# Mutations in a minibinder against dCTP deaminase

The target was dCTP deaminase from the Terrabacteria group.

Target sequence: MILSDRDLKALLAAGLLVIEPWEERQLGPTSIDLRLGARLVKYRGSRLELGKEPPAIEEIKIDPQQGYELRPGEFILGCTLERIRIPNGYQGFIETKGDIARAGLQVHNGDGHIDPGSDHVLTLEITNLNSIPVVLYPGLFICQLFIHQLSSPCLREYRGKYFGQQGPTIYRPF

Starting binder sequence: MDLSNEDDLEALRLYVRIFLHASPDQRRQMLNVLSAQRGISSERTRLLQREAAKGNVAEVFAEILSAN

The predicted pose of the binder on its target:
Amino acid sequence: MILSDRDLKALLAAGLLVIEPWEERQLGPTSIDLRLGARLVKYRGSRLELGKEPPAIEEIKIDPQQGYELRPGEFILGCTLERIRIPNGYQGFIETKGDIARAGLQVHNGDGHIDPGSDHVLTLEITNLNSIPVVLYPGLFICQLFIHQLSSPCLREYRGKYFGQQGPTIYRPF
Amino acid sequence: MDLSNEDDLEALRLYVRIFLHASPDQRRQMLNVLSAQRGISSERTRLLQREAAKGNVAEVFAEILSAN
């Protein structure tokens, strides 16, 4: 069951859904707009082998005046500005905002689901699918969160290897 | 709280639904947070927790939503 703005407001008011920082203008009819955080990470090595240690990384803080120029075909890891806590009994899903999608960006690689019990910033897997550069600025509304009520609360809440992340996280083979 | 007011009735229905769907820890958290937002004392909140545990959920939320 997809939650409306009425349901989302009630979950926020009850302290069960946490979006921090929060502004009322983030609330849409069935969604919450989320902002891009200032930190980015990209891989620096020559290749990544699944099941093995990842290559070295470069950490980037987006200059709020200049932004970060994401070149055509470039892939980078970012995160949401907001910390998001999903209560048991609900699952989150993120999608690219419509205007960001029209700019040629993708914000996840098919992993837009957020499990019950998650409590962290969300990692964004950002790709520029456009033929021209797209400039990223911190605080841009870049994706939107939808929340579905589960038919029953799950037996286990999320406590996976990315739980509690405070910024963009890279591939972890174990 | 005015149950003939559609917005108040809908708010009551939403909070009761959320509460009944929640775990015991989430139920306690929900009552604590909403009570504090409405200026309800810690002592009164403990009584509301006990009333909710007895199954008087609609009455508890009617009180919380009427406070302030």

Every structure and every verdict on binding came from a computed prediction, not from measurement.

## Q37I

Q37I came out far behind the starting design in the prediction. Q37, on the binder's second helix, had hydrogen-bonded to the backbone of target A13. An isoleucine side chain cannot make that bond, which may explain why the mutant had no reliable placement on the target.

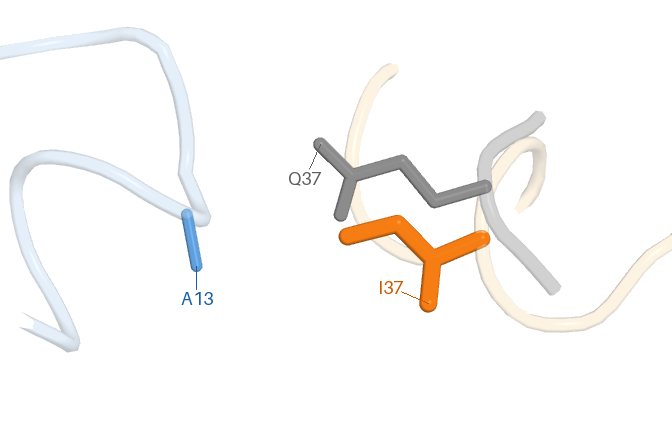
Q37I overlaid on the earlier pose near target A13, with the old side chain gray, the new one orange and target residues blue. In every panel, a dashed line is a polar contact in that particular model; the text follows the consensus of the predictions, so the two can differ.

## Q26T

The prediction also put Q26T far behind. Q26, in the same helix, had rested against target L16. Threonine is shorter and less suited to helices, but the mutant's position was too uncertain to show whether either mattered.

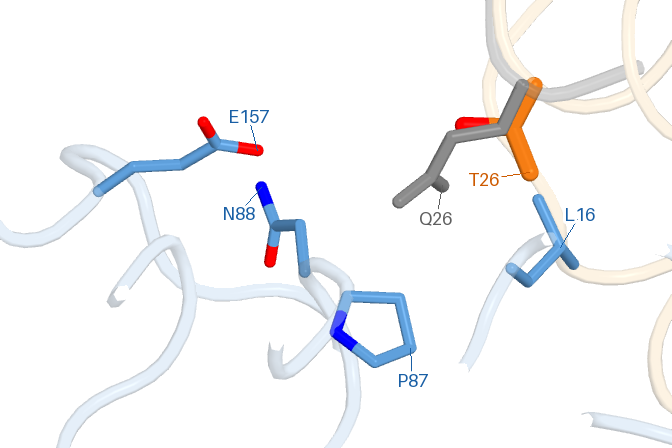
Q26T overlaid on the earlier pose, with target L16, P87, N88 and E157.

## I18M, H21I and Q37I

Together, I18M, H21I and Q37I fell far behind. In the binder's first helix, I18 had touched target A10 and L11, while H21 had hydrogen-bonded to the backbone of target G89 and L150. The two new isoleucines removed hydrogen-bonding groups from both helices. No dependable complex emerged, and Q37I alone had already been enough for that.

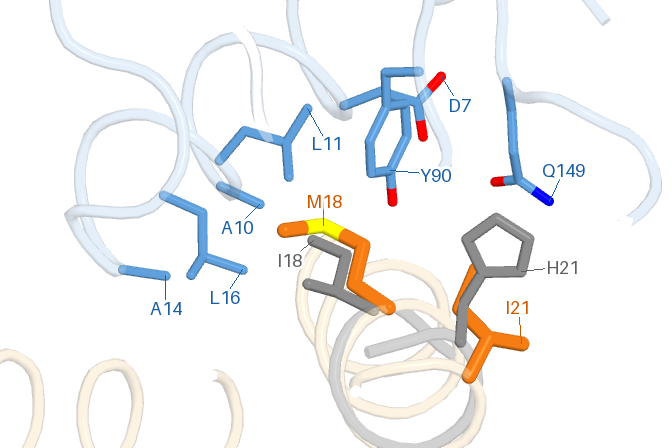
H21I and I18M overlaid on the earlier pose, with target residues including A10, L11, Y90 and Q149.

## Y15R

Y15R finished far behind in the prediction. The binder's tyrosine had lain against target A10, whose methyl group probably suited a ring better than a flexible, charged side chain. The mutant could not be placed with confidence.

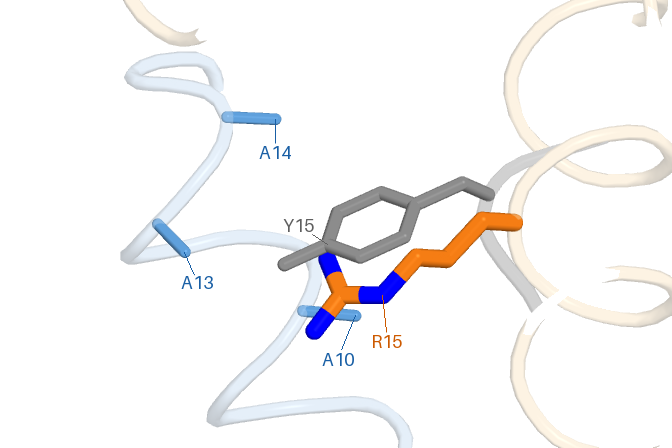
Y15R overlaid on the earlier pose beside target A10, A13 and A14.

## R17I

With R17I, the binder again came out far behind. R17 had formed a salt bridge with target D7, whereas the mutant had no well-defined binding mode. Losing the charge pair may have contributed, as may putting a β-branched residue into the first helix.

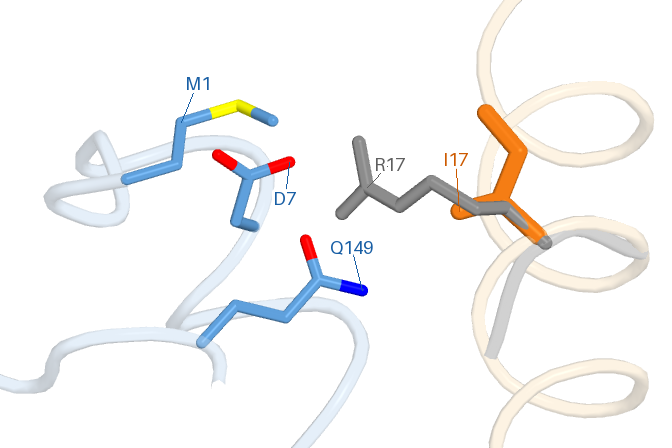
R17I with target M1, D7 and Q149.

## D7E

D7E came out about level in the prediction. Binder D7 had made a salt bridge with target R6, which the longer glutamate only grazed. That bridge apparently counted for little in this setting, and the starting sequence remained the working design.

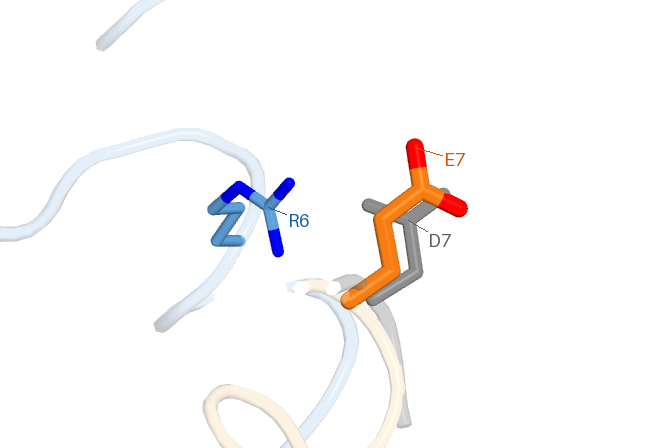
D7E beside target R6.

## A11E

A11E came out ahead and was carried into the working design. Neither residue at this first-helix position kept up a contact with the target, although binder R17 newly touched target M1. The contacts did not clearly explain the gain.

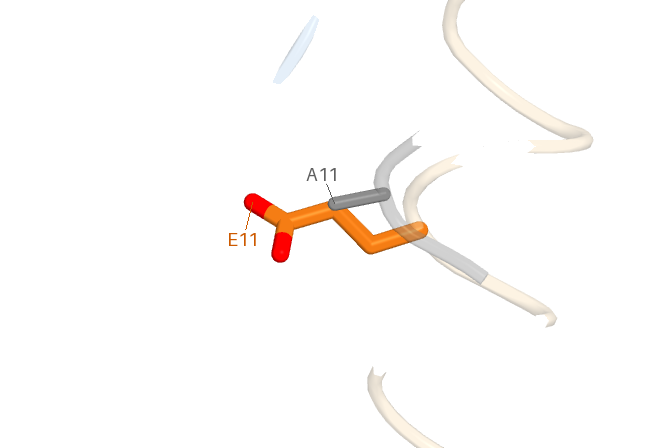
A11E, with no target residue close enough to be drawn.

## S23L

Adding S23L moved the binder ahead again, and the mutation was kept. Serine in this binder loop had made no lasting contact, but leucine settled against target N88 and P153. Binder Q26 also gained a hydrogen bond to the backbone of target N88. The larger, nonpolar side chain probably helped by covering the proline ring and extending the interface.

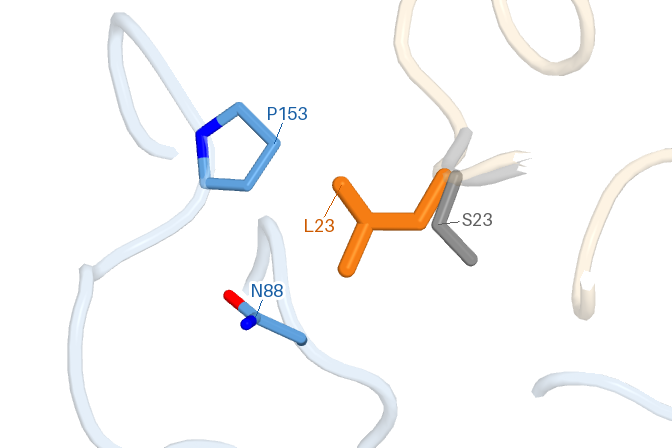
S23L with target N88 and P153.

## R17L

The prediction placed R17L behind the working design. There, R17 had both a salt bridge to target D7 and a hydrogen bond to target Q149. Leucine made no consistent contact, so the mutant seemed to give up two polar interactions with nothing in return.

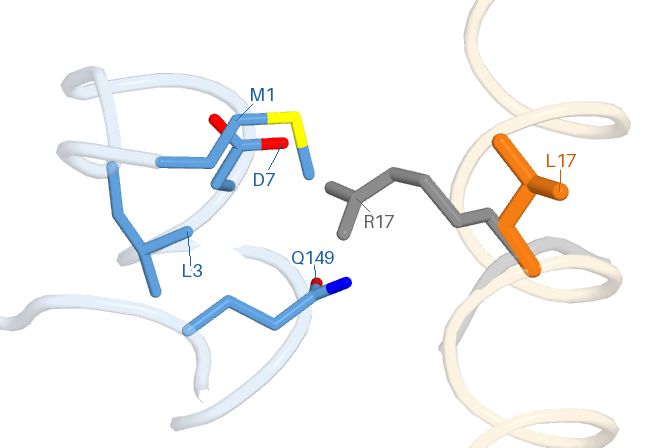
R17L with target M1, L3, D7 and Q149.

## L14A, R17D and H21Y

The combination of L14A, R17D and H21Y came out far ahead and became the working design. Binder A14 still touched target R6, while D17 lost the contacts that arginine had made. Y21 preserved the hydrogen bonds to the backbone of target G89 and L150, and lay against target G89, Y90, Q149 and P153.

Elsewhere, binder D7 gained a backbone hydrogen bond with target R6, binder E10 met that same arginine, and binder I18 reached target D7. The first helix may have seated more favorably, but no single mutation could be credited. The salt bridge from position 17 was evidently dispensable in this combination.

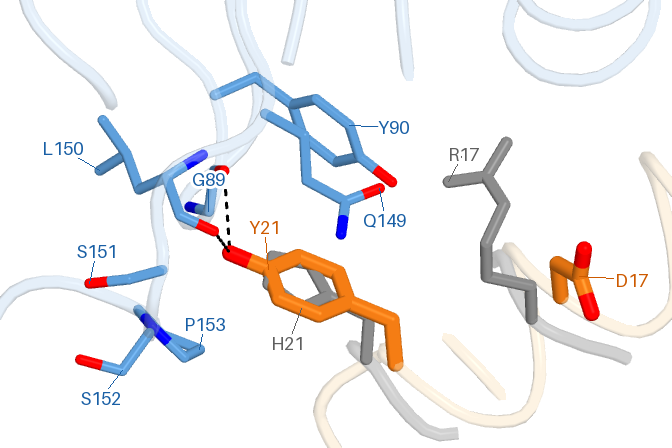
H21Y and R17D, with target G89, Y90 and Q149 through P153.

## Y21L

Y21L dropped far behind the new working design. Leucine occupied much the same patch as tyrosine but made neither backbone hydrogen bond. Binder A14, I18 and Q26 each lost a contact as well, while binder R13 gained a salt bridge to target D7. Nonpolar packing alone appeared insufficient at this site.

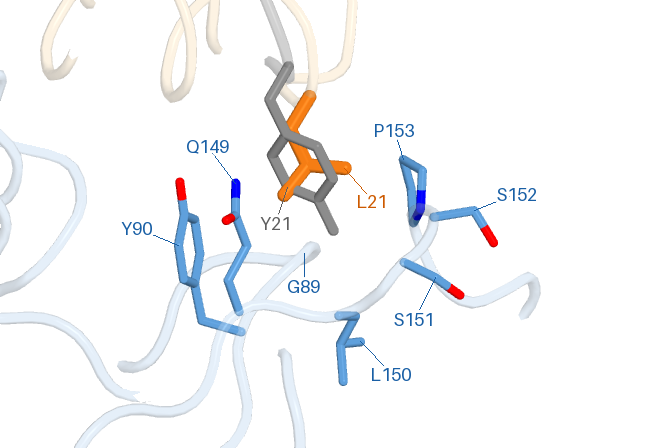
Y21L with target G89, Y90 and Q149 through P153.

## E11S

E11S left the binder far behind in the prediction. Both glutamate and serine only brushed target R6, so direct contact offered no explanation. Binder Y15 gained a contact with target A14, but L34 and Q37 lost their hold on target A13, and L34 on target A14 too. This suggested an indirect effect on how the second helix sat.

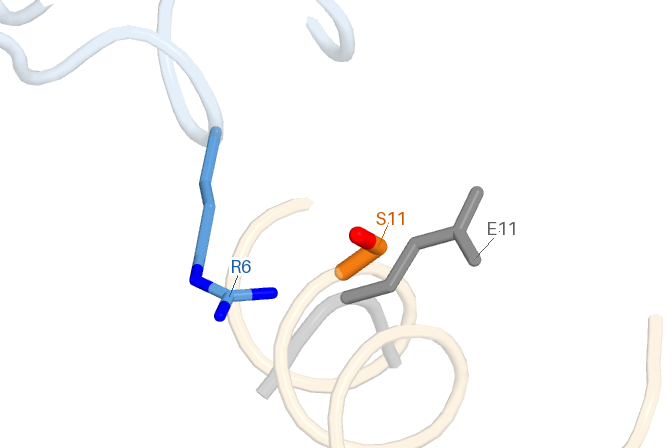
E11S beside target R6.

## D7S, E10H and Q37F

The mutant carrying D7S, E10H and Q37F came out far behind. Binder H10 still touched target R6, but S7 lost the bonds to it. F37 and L34 of the binder no longer engaged the target. Losses on both helices probably outweighed the new contacts, which included a salt bridge from binder E11 to target K9.

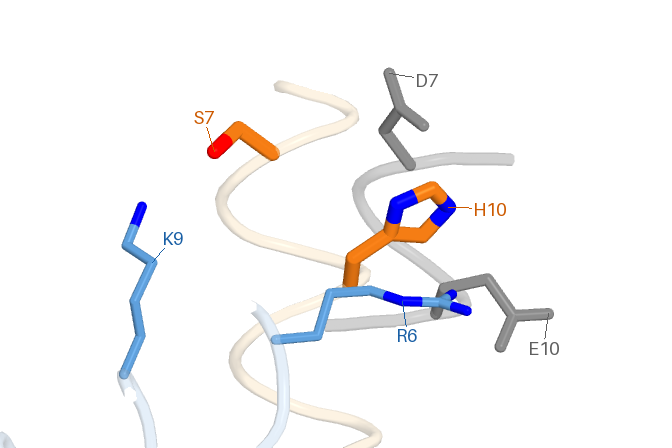
E10H and D7S with target R6 and K9.

## E10D, L23T and L34Y

E10D, L23T and L34Y together landed far behind. Binder D10 formed a salt bridge with target R6, while binder D7 and A14 lost contact with it. T23 retained target P153 but not target N88, and Y34 failed to replace leucine against target A13 and A14. Reduced packing was a plausible cause, though the three effects could not be separated.

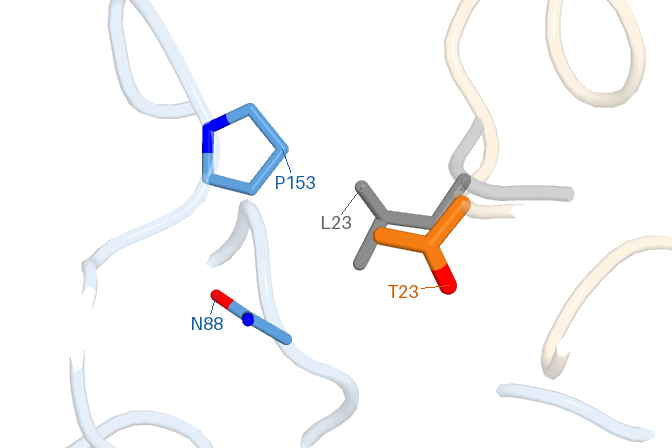
L23T with target N88 and P153.

## Y21I, L23W and Q37D

The prediction put Y21I, L23W and Q37D far behind. Binder I21 kept tyrosine's packing partners without its hydrogen bonds, and D37 lost the bond to target A13. The bulky W23 left target P153 and lay against target N88, L155 and E157. As with Y21L, missing bonds to the target backbone may have been costly.

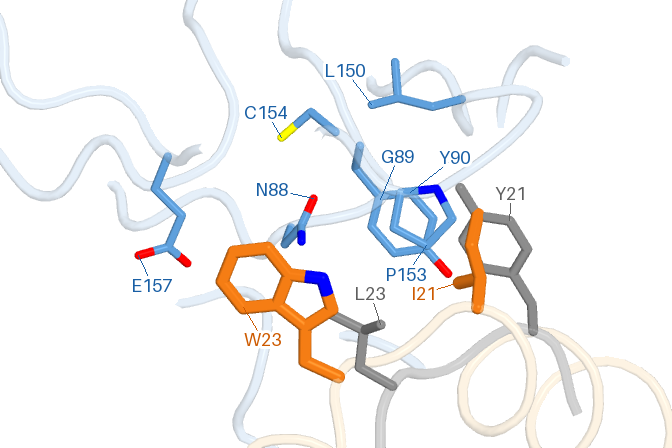
Y21I and L23W with target residues including N88, Y90, P153 and E157.

## Q29F

On its own, Q29F came out far behind. Q29, on the binder's second helix, had hydrogen-bonded to the backbone of target A14 and G15, where a target helix ends. Phenylalanine offers such exposed backbone no polar partner, a likely reason that no reliable complex was predicted.

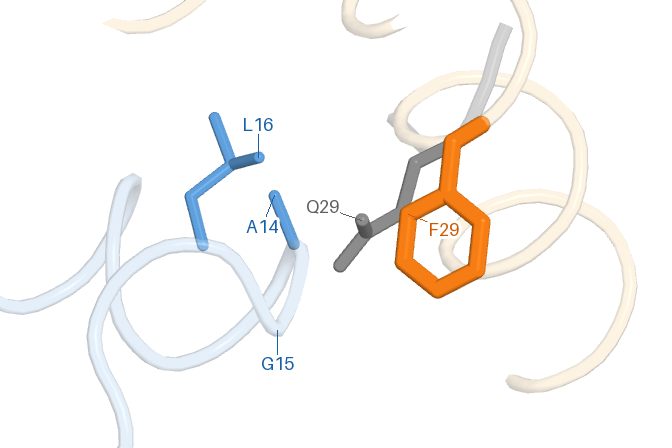
Q29F overlaid on the earlier pose beside target A14, G15 and L16.

## Y15H, I18L and Q37V

Y15H, I18L and Q37V also fell far behind as a set. Binder Y15 had covered target A10 and A13, and I18 had fitted against target D7, A10 and L11. The mutations reshaped that surface and removed the amide at position 37, but the uncertain placement left their individual roles unresolved.

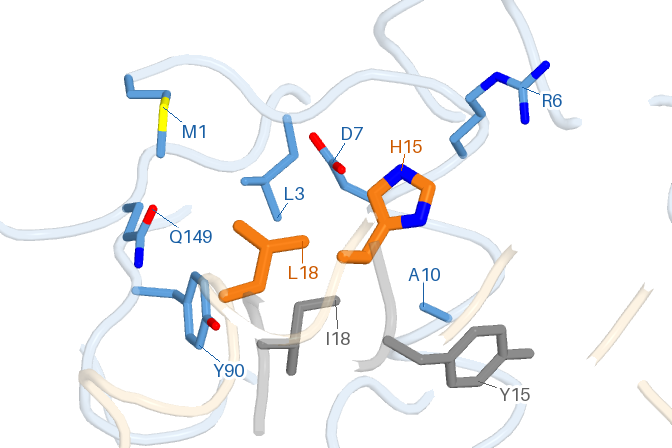
I18L and Y15H with target residues including R6, D7, A10 and Y90.

## E10L, Y21L and Q37I

With E10L, Y21L and Q37I, the binder came out far behind. L10 still touched target R6, but L21 lost both backbone hydrogen bonds and I37 only skimmed target A13. Y21L and Q37I had each fared badly alone, so the result said little about E10L.

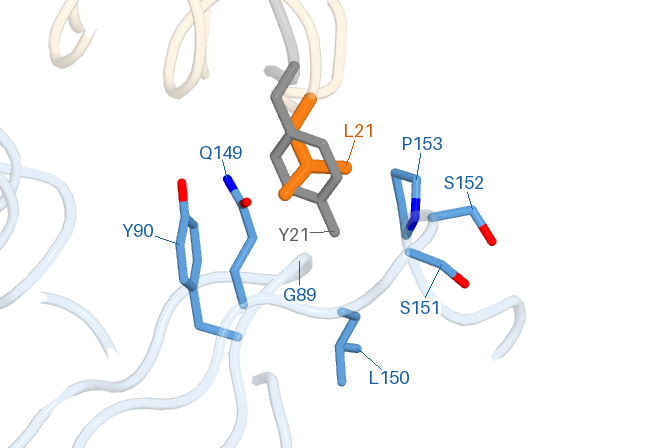
Y21L in the triple mutant, with target G89, Y90 and Q149 through P153.

## The final design and what the target favored

The best design carried A11E, L14A, R17D, H21Y and S23L. It came out far ahead of the start, with a confidently predicted interface.

Final binder sequence: MDLSNEDDLEELRAYVDIFLYALPDQRRQMLNVLSAQRGISSERTRLLQREAAKGNVAEVFAEILSAN

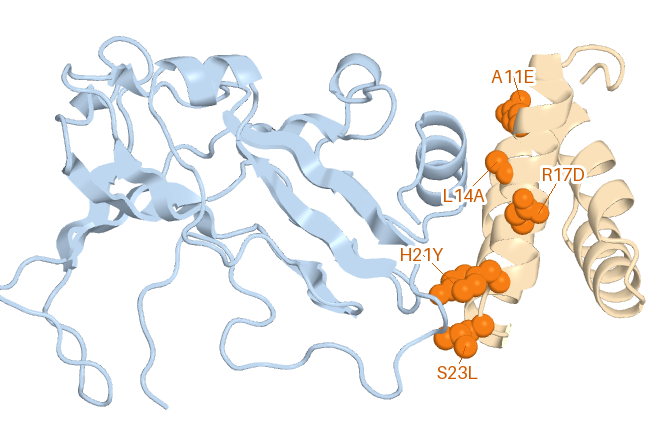
The whole final complex, with the target pale blue, the binder pale orange and side chains that differ from the start as orange spheres.

The predictions favored a binder whose side chains hydrogen-bonded to the target's backbone. That meant a polar aromatic residue at position 21 for target G89 and L150, and glutamines at 26, 29 and 37 for target N88 and A13 through G15. Around these bonds they favored nonpolar packing, with binder Y15, I18, M30, V33 and L34 along target A10 through L16, and leucine at 23 against target N88 and P153.

Binder D7, E10 and A14 gathered around target R6, and glutamate was preferred at 11 despite scant contact. Individual salt bridges were a less dependable guide. The predictions argued against nonpolar replacements for the hydrogen-bonding residues at 21, 29 and 37, and against arginine at 15, threonine at 26, or leucine or isoleucine in place of R17.